# A minibinder interface on a Desulfovibrionaceae metal-chelating domain protein

A tryptophan in one of the target's loops marks this site, lying against a loop of the binder while the binder's three helices meet a largely hydrophobic surface with acidic edges. The target is a zinc- or iron-chelating domain-containing protein from Desulfovibrionaceae, and the binder has 66 residues. All structures and changes in binding described here are computed, not measured.

Target sequence: MESRLEEIIDSSLAHAYAMFEKHPEMKKWLRDMSFAVCSELSGVDPSHNLFPRLLAEKGIKCFEDNFSLIAEQVKTFDSSFQVACSTGCSYCCFSHITLMPQEAFNIALHLAQTCTEEDFTTLTQGCVLGASGFESGKPAEFAKKYFRPCPFLRSGKCSIYKVRPIVCRNWISSDLNACIASHRSKDKVSVPQNALIMIQKDLIFAGQKAYLSGQGINGSIASFLPLMEEILTDFEEAYAKWTTGGTLQGQILE

Starting binder: MNVEEFVKLLIKVLAEEAGIPDDDKASRAIARFLETHFRRDPGDGSSFSEAFRVFSDVASLRELLR

This is the structural model for those sequences.
Amino acid sequence: MESRLEEIIDSSLAHAYAMFEKHPEMKKWLRDMSFAVCSELSGVDPSHNLFPRLLAEKGIKCFEDNFSLIAEQVKTFDSSFQVACSTGCSYCCFSHITLMPQEAFNIALHLAQTCTEEDFTTLTQGCVLGASGFESGKPAEFAKKYFRPCPFLRSGKCSIYKVRPIVCRNWISSDLNACIASHRSKDKVSVPQNALIMIQKDLIFAGQKAYLSGQGINGSIASFLPLMEEILTDFEEAYAKWTTGGTLQGQILE
Amino acid sequence: MNVEEFVKLLIKVLAEEAGIPDDDKASRAIARFLETHFRRDPGDGSSFSEAFRVFSDVASLRELLR
Repeated sequence: MESRLEEIIDSSLAHAYAMFEKHPEMKKWLRDMSFAVCSELSGVDPSHNLFPRLLAEKGIKCFEDNFSLIAEQVKTFDSSFQVACSTGCSYCCFSHITLMPQEAFNIALHLAQTCTEEDFTTLTQGCVLGASGFESGKPAEFAKKYFRPCPFLRSGKCSIYKVRPIVCRNWISSDLNACIASHRSKDKVSVPQNALIMIQKDLIFAGQKAYLSGQGINGSIASFLPLMEEILTDFEEAYAKWTTGGTLQGQILE
Repeated sequence: MNVEEFVKLLIKVLAEEAGIPDDDKASRAIARFLETHFRRDPGDGSSFSEAFRVFSDVASLRELLR
């Protein structure tokens, strides 16, 4: 029901709305953008064998399209705007990240199509190690302590680049020296980032979460490696739990 | 979803909050303001992005225009 979906979006964006209390036109645009993300999914069949891939691909495309449009507009106002991130830059591949559950299932589907059994076992063990110390109900403490190489980082490059989470696409900067300083400080030093680009992630997450909630599926974002640990250990069990409304390891409950 | 219209609306709103004219100088200042320093967000599962908090720092926006 559309009114229920709008309520879910409004709940997800409540903190953003607080910043624009005097600007109802901004609230309307934020809601409409997330609702458009939700509505785009109405044709996706939840029983489709590649259901999580279909969702993840639509989210990634939406992000990449919006990123391109924002970058062009910002250059109109400031011709010196540029993104310092480049191929092989891995300073942020040590940071804690979150993702949507469908993104994690899509990564697992990609690995099943591209990995040897030996590589899959190694990557699974890397996710188990990276998930160590995660406690449900204390995701902020896990995130604060987390600083270690991503298990998918190989020879300085992301081995899942094509299917990498939106957060890994969103986490960009114009200042390479700040990225290096942040890495050396184990994520204690600020890095300049474009707020318009970062907001697109939140709008996509809100819209896709509303769609999933309408299907009786827990669409809450999750800590990356705790979620990957569960999925890679037993894909069929994790997927059956998720599609029947269960909560997966790493999902952050509101 | 029309991202271009959203960007223009956001620039107008921020100029109004800062009490400055909505002109080319303001647009450049606002574009630079939106390139703010954040701690790397660990993604603790909050439905609220740290990026939205930049919108409450009107004093910093006014300083960029001096």

At the start, binder helix 1 lies along target Phe20, Met26, Trp29 and Leu196. Helix 2 meets target Phe77 and Asp78, the following loop reaches target Trp171, and helix 3 covers target Ala16, Phe20 and Ile199. Mutations always refer to the binder, and each trial is compared with the parent sequence, the best design up to that point.

## The acidic edge and the binder loop

Trial 1 combines V13N, R32E and E35Q, and the predicted effect on binding is detrimental. The variant has no reliable pose, so only the parent offers clues. There, binder Val13 rests on target Phe20, His23 and Met26, Arg32 forms a salt bridge with target Asp78, and Glu35 hydrogen-bonds to target Ser174. A polar residue on a nonpolar patch and a charge reversal beside Asp78 are both plausible liabilities.

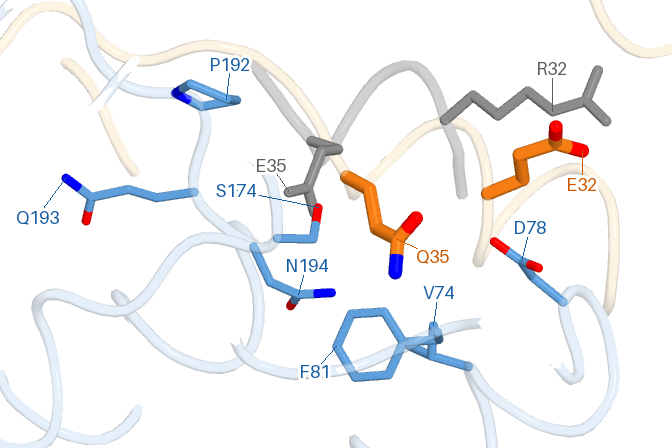
E35Q and R32E near target Asp78, Phe81 and Ser174, with old side chains gray, new ones orange and target residues blue. Here and below, any dashes link polar atoms that lie close in one sampled model; only those that persist from model to model count as bonds in the text.

Trial 2 evaluates D41T with E50G, a pair predicted to help binding. Binder Asp41 lay against target Trp171, whereas Thr41 meets target Lys188. Position 50 has no lasting contact as either residue. Removing two acidic side chains may suit this acid-edged site, or the loop may simply settle differently. Both mutations enter the parent sequence.

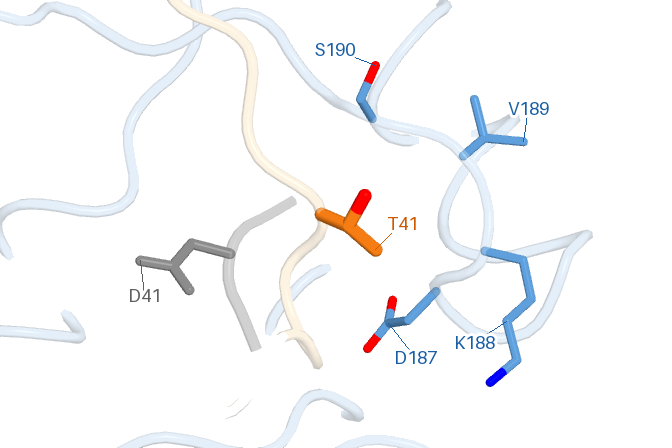
D41T beside target Asp187, Lys188 and Ser190, with the old binder overlaid on the new pose.

## The hydrophobic surface and its borders

In trial 3, with L34M and F52V, modelled binding is diminished. Binder Met34 keeps the leucine's backbone hydrogen bond to target Ala195 and its contact with Leu196. Binder Phe52, however, covered target Ala16, Phe20, Leu30 and Ile199, while valine only grazes His15 and Met19. Leaving that hydrophobic hollow unfilled is the likelier cost.

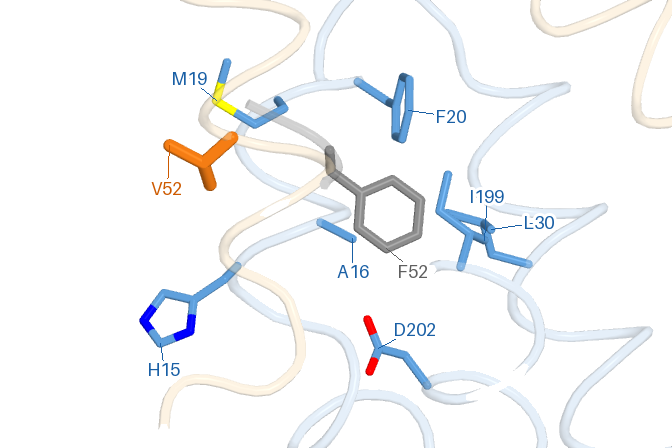
F52V among target Ala16, Phe20, Leu30 and Ile199.

Relative to the parent sequence, the trial 4 variant, V13I with R39E and S49G, is expected to bind worse. Binder Ile13 keeps the valine's partners, and Gly49 gives up only a marginal contact with target Asp202. Binder Arg39 lay along target Ser190, Val191 and Pro192. Glutamate still hydrogen-bonds to Ser190 but loses the bond to its backbone and both other partners, suggesting that arginine's reach matters.

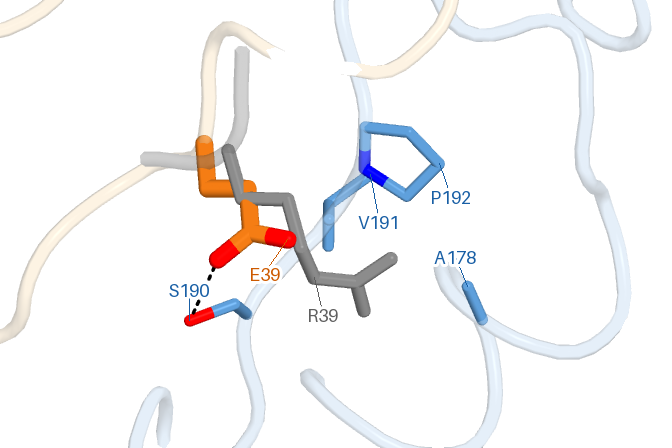
R39E beside target Ser190, Val191 and Pro192.

V3T with L34V, trial 5, is predicted to reduce affinity. Binder Thr3 gains a hydrogen bond to target Asn66 and still touches Leu69 and Ile70, while Val34 keeps the leucine's contacts. The contacts do not explain the loss, although both new residues are β-branched and generally less comfortable in helices than leucine.

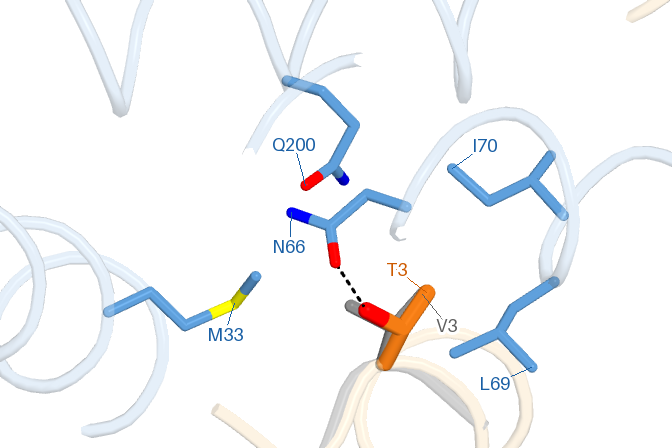
V3T near target Asn66, Leu69 and Ile70.

The verdict computed for trial 6, E35S with G43A and A51H, is detrimental. Binder Ser35 removes a negative charge near target Asp78 and hydrogen-bonds to Asn194, but loses Val74. Binder Ala43 touches target Lys144. His51 loses the alanine's light contacts with target Ala195, Met198 and Ile199, so it may be too large or polar for that spot.

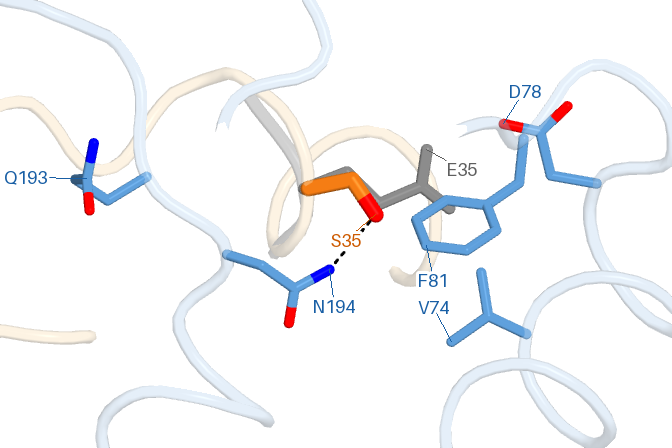
E35S near target Val74, Asp78, Phe81 and Asn194.

Trial 7 tests M1D with R28E, which hurts predicted binding. Binder Met1 rested on target Trp29 and Asp32, whereas Asp1 loses that packing and sets its charge beside Asp32. Binder Glu28 still lies on target Phe77 but brings another carboxylate near Asp78. Repulsion at either acidic edge could account for the result.

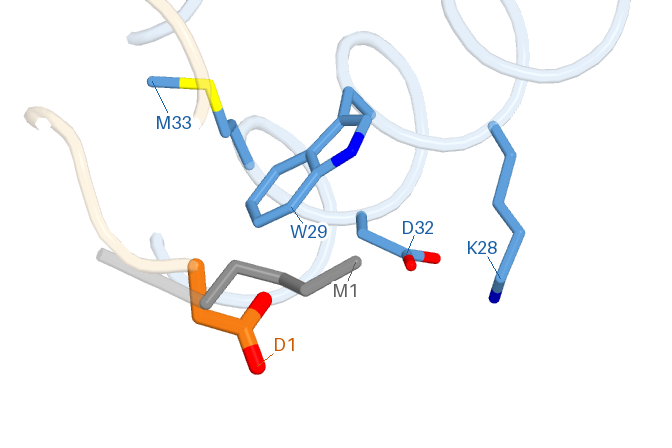
M1D near target Trp29 and Asp32.

## Around target Trp171 and Ile199

With P42R alone, in trial 8, modelled binding is preserved. Binder Arg42 keeps the proline's contacts with target Trp171 and Asp187 and extends to Cys92. The extra reach brings no clear advantage, and the parent sequence keeps its proline.

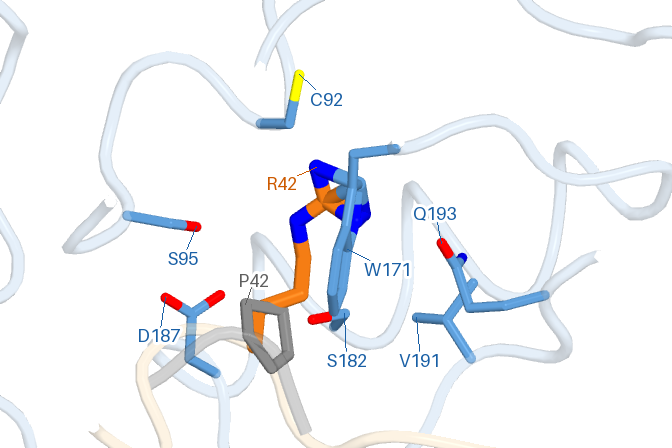
P42R beside target Cys92, Trp171 and Asp187.

Trial 9, combining L10F, S27A and P42R, probably binds better than the parent sequence, according to the prediction. Binder Leu10 touched target Phe20 and Met26, while phenylalanine spans Met26, Leu196 and Ile199. Binder Ala27 stays on target Phe77, offering a nonpolar, helix-friendly side chain. Arg42 repeats its earlier contacts and was neutral alone, so the gain more likely comes from the other two. All three are carried forward.

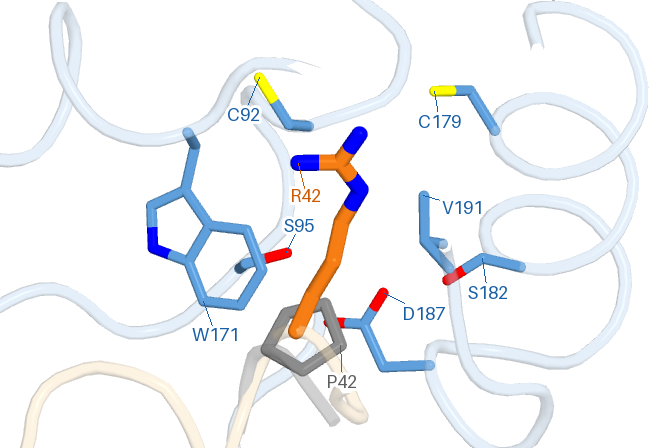
P42R with target Cys92, Ser95, Trp171 and Asp187.

Trial 10 makes E35A, R42P and S46E, together predicted to reduce affinity. Binder Ala35 removes a like charge near target Asp78 but keeps only faint contacts, and Pro42 gives up target Cys92. Binder Glu46 gains a salt bridge to target Lys201, a hydrogen bond to Thr98 and contact with Val167. These new polar contacts may not repay the cost of stripping water from a carboxylate, but the cause is unresolved.

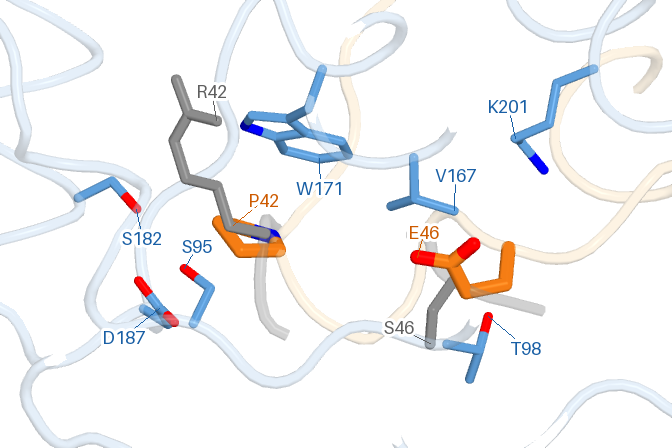
R42P and S46E near target Thr98, Val167, Trp171 and Lys201.

## Around target Phe20

For trial 11, K8R with E35A and F52Y, the computed verdict is beneficial. Binder Arg8 has no persistent partner, where lysine brushed target Gln73 and Phe77. Ala35 keeps a backbone hydrogen bond to target Ser174 and sheds the charge near Asp78. Binder Tyr52 retains target Ala16, Met19, Phe20 and Ile199, losing Leu30. Charge relief and the tyrosine are both candidates, though E35A also appeared in the preceding, unfavorable combination. All three join the parent sequence.

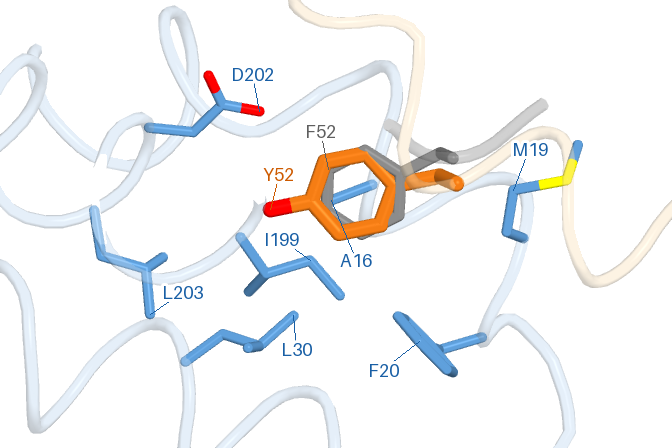
F52Y among target Ala16, Met19, Phe20 and Ile199.

Trial 12 evaluates E17R alone, which is predicted to help binding. Binder Glu17 hydrogen-bonded to target His23, while arginine bonds to the backbone of target Met19. A long, positive hydrogen-bond donor suits a backbone carbonyl, which may explain the gain. Arg17 is retained.

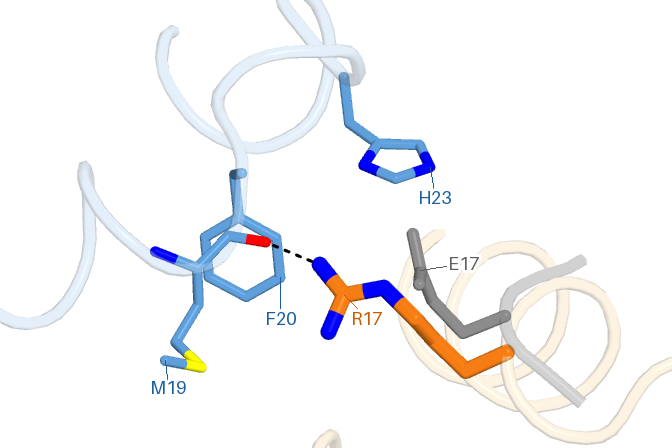
E17R near target Met19, Phe20 and His23.

In trial 13, Y52F with V54L, computed binding is diminished. Binder Phe52 keeps the tyrosine's partners and regains target Leu30, while Leu54 only skims target Ala195, against which valine sat closely. The missing hydroxyl or a poorer fit at position 54 could be responsible.

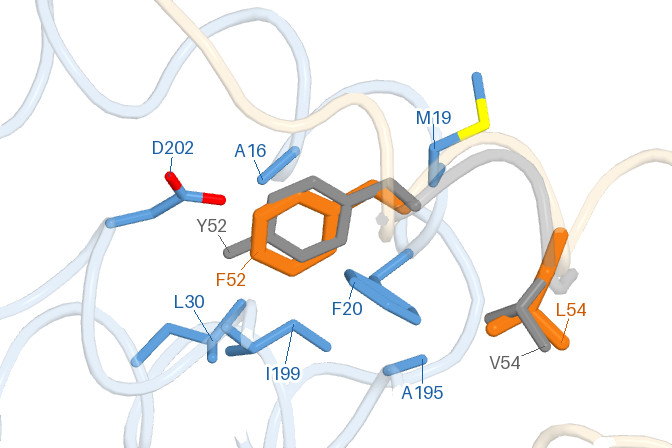
Y52F and V54L near target Phe20, Leu30, Ala195 and Ile199.

## Helix 1 and the loop backbone

Relative to the parent sequence, F10L in trial 14 is expected to bind far worse. Binder Phe10 sits on target Ala195, Leu196 and Ile199, whereas leucine falls back to Phe20 and Met26. This single mutation isolates the importance of phenylalanine, whose larger ring apparently fills a space that leucine cannot.

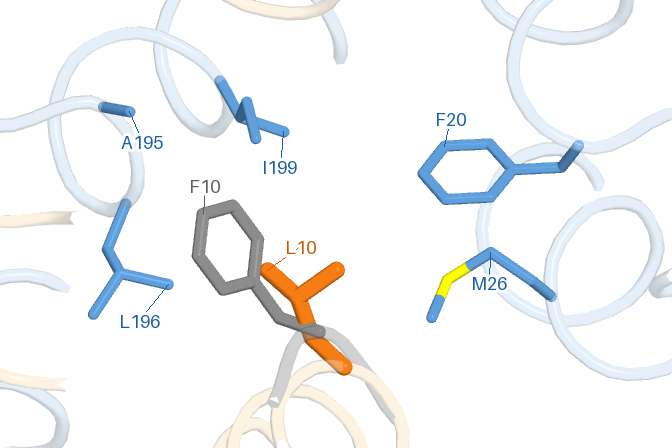
F10L among target Phe20, Met26, Ala195, Leu196 and Ile199.

L9I, trial 15, is predicted to reduce affinity. Binder Ile9 keeps target Glu25 and Met26 but loses Trp29. The two side chains are isomers, so shape is the likely issue, with leucine's more distant branch better placed to meet the indole ring.

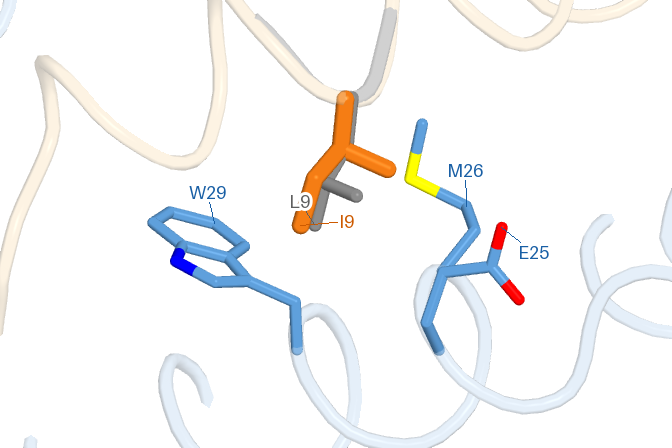
L9I beside target Glu25, Met26 and Trp29.

Trial 16 combines T36Q, F38L and R40P, and the predicted effect is strongly detrimental, with no dependable pose. In the parent, binder Thr36 only brushes target Pro192, but Phe38 and Arg40 form backbone hydrogen bonds with target Gln193 and Val191, respectively. Phe38 also covers target Ala195, and Arg40 lies against Trp171 and Met198. Proline lacks an amide hydrogen and could disrupt this pairing, while leucine offers less surface, but their effects cannot be separated.

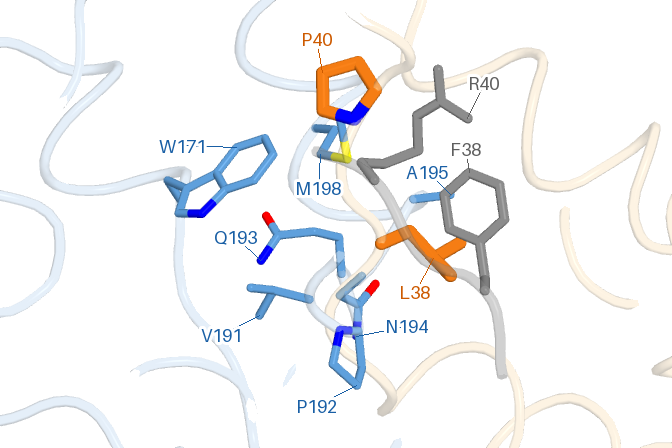
F38L and R40P near target Trp171, Val191 and Gln193, with the variant overlaid on the earlier design's pose.

## The whole interface

The best design comes from trial 12 and carries K8R, L10F, E17R, S27A, E35A, D41T, P42R, E50G and F52Y. It is predicted to bind far better than the start, with a confidently modelled interface.

Final binder: MNVEEFVRLFIKVLAERAGIPDDDKAARAIARFLATHFRRTRGDGSSFSGAYRVFSDVASLRELLR

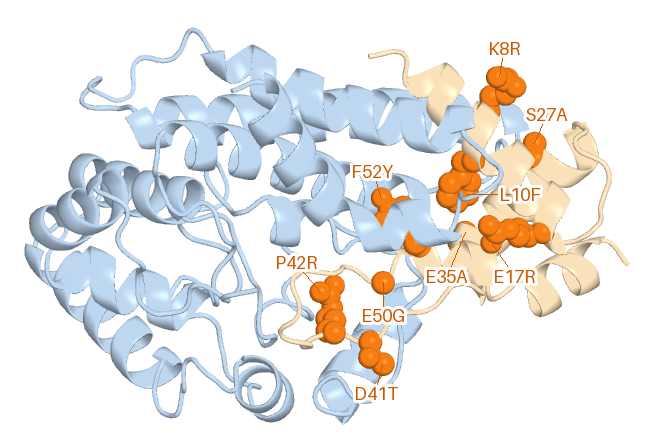
The final complex, with the target pale blue, the binder pale orange and side chains that differ from the start as orange spheres.

The predictions most clearly favor three binder residues: Phe10 against target Ala195, Leu196 and Ile199, Leu9 against target Trp29, and Arg17 at the backbone of target Met19. Combined mutations suggest keeping an aromatic residue, tentatively tyrosine, at binder position 52, and compact nonpolar residues at 13, 51 and 54. They also favor Phe38, Arg39 and Arg40 along the target's Ser190 to Gln193 stretch and Trp171, while position 42 accepts proline or arginine. Avoid acidic side chains near target Asp32 and Asp78, smaller replacements for the aromatic anchors, and proline where the loop backbone pairs with the target.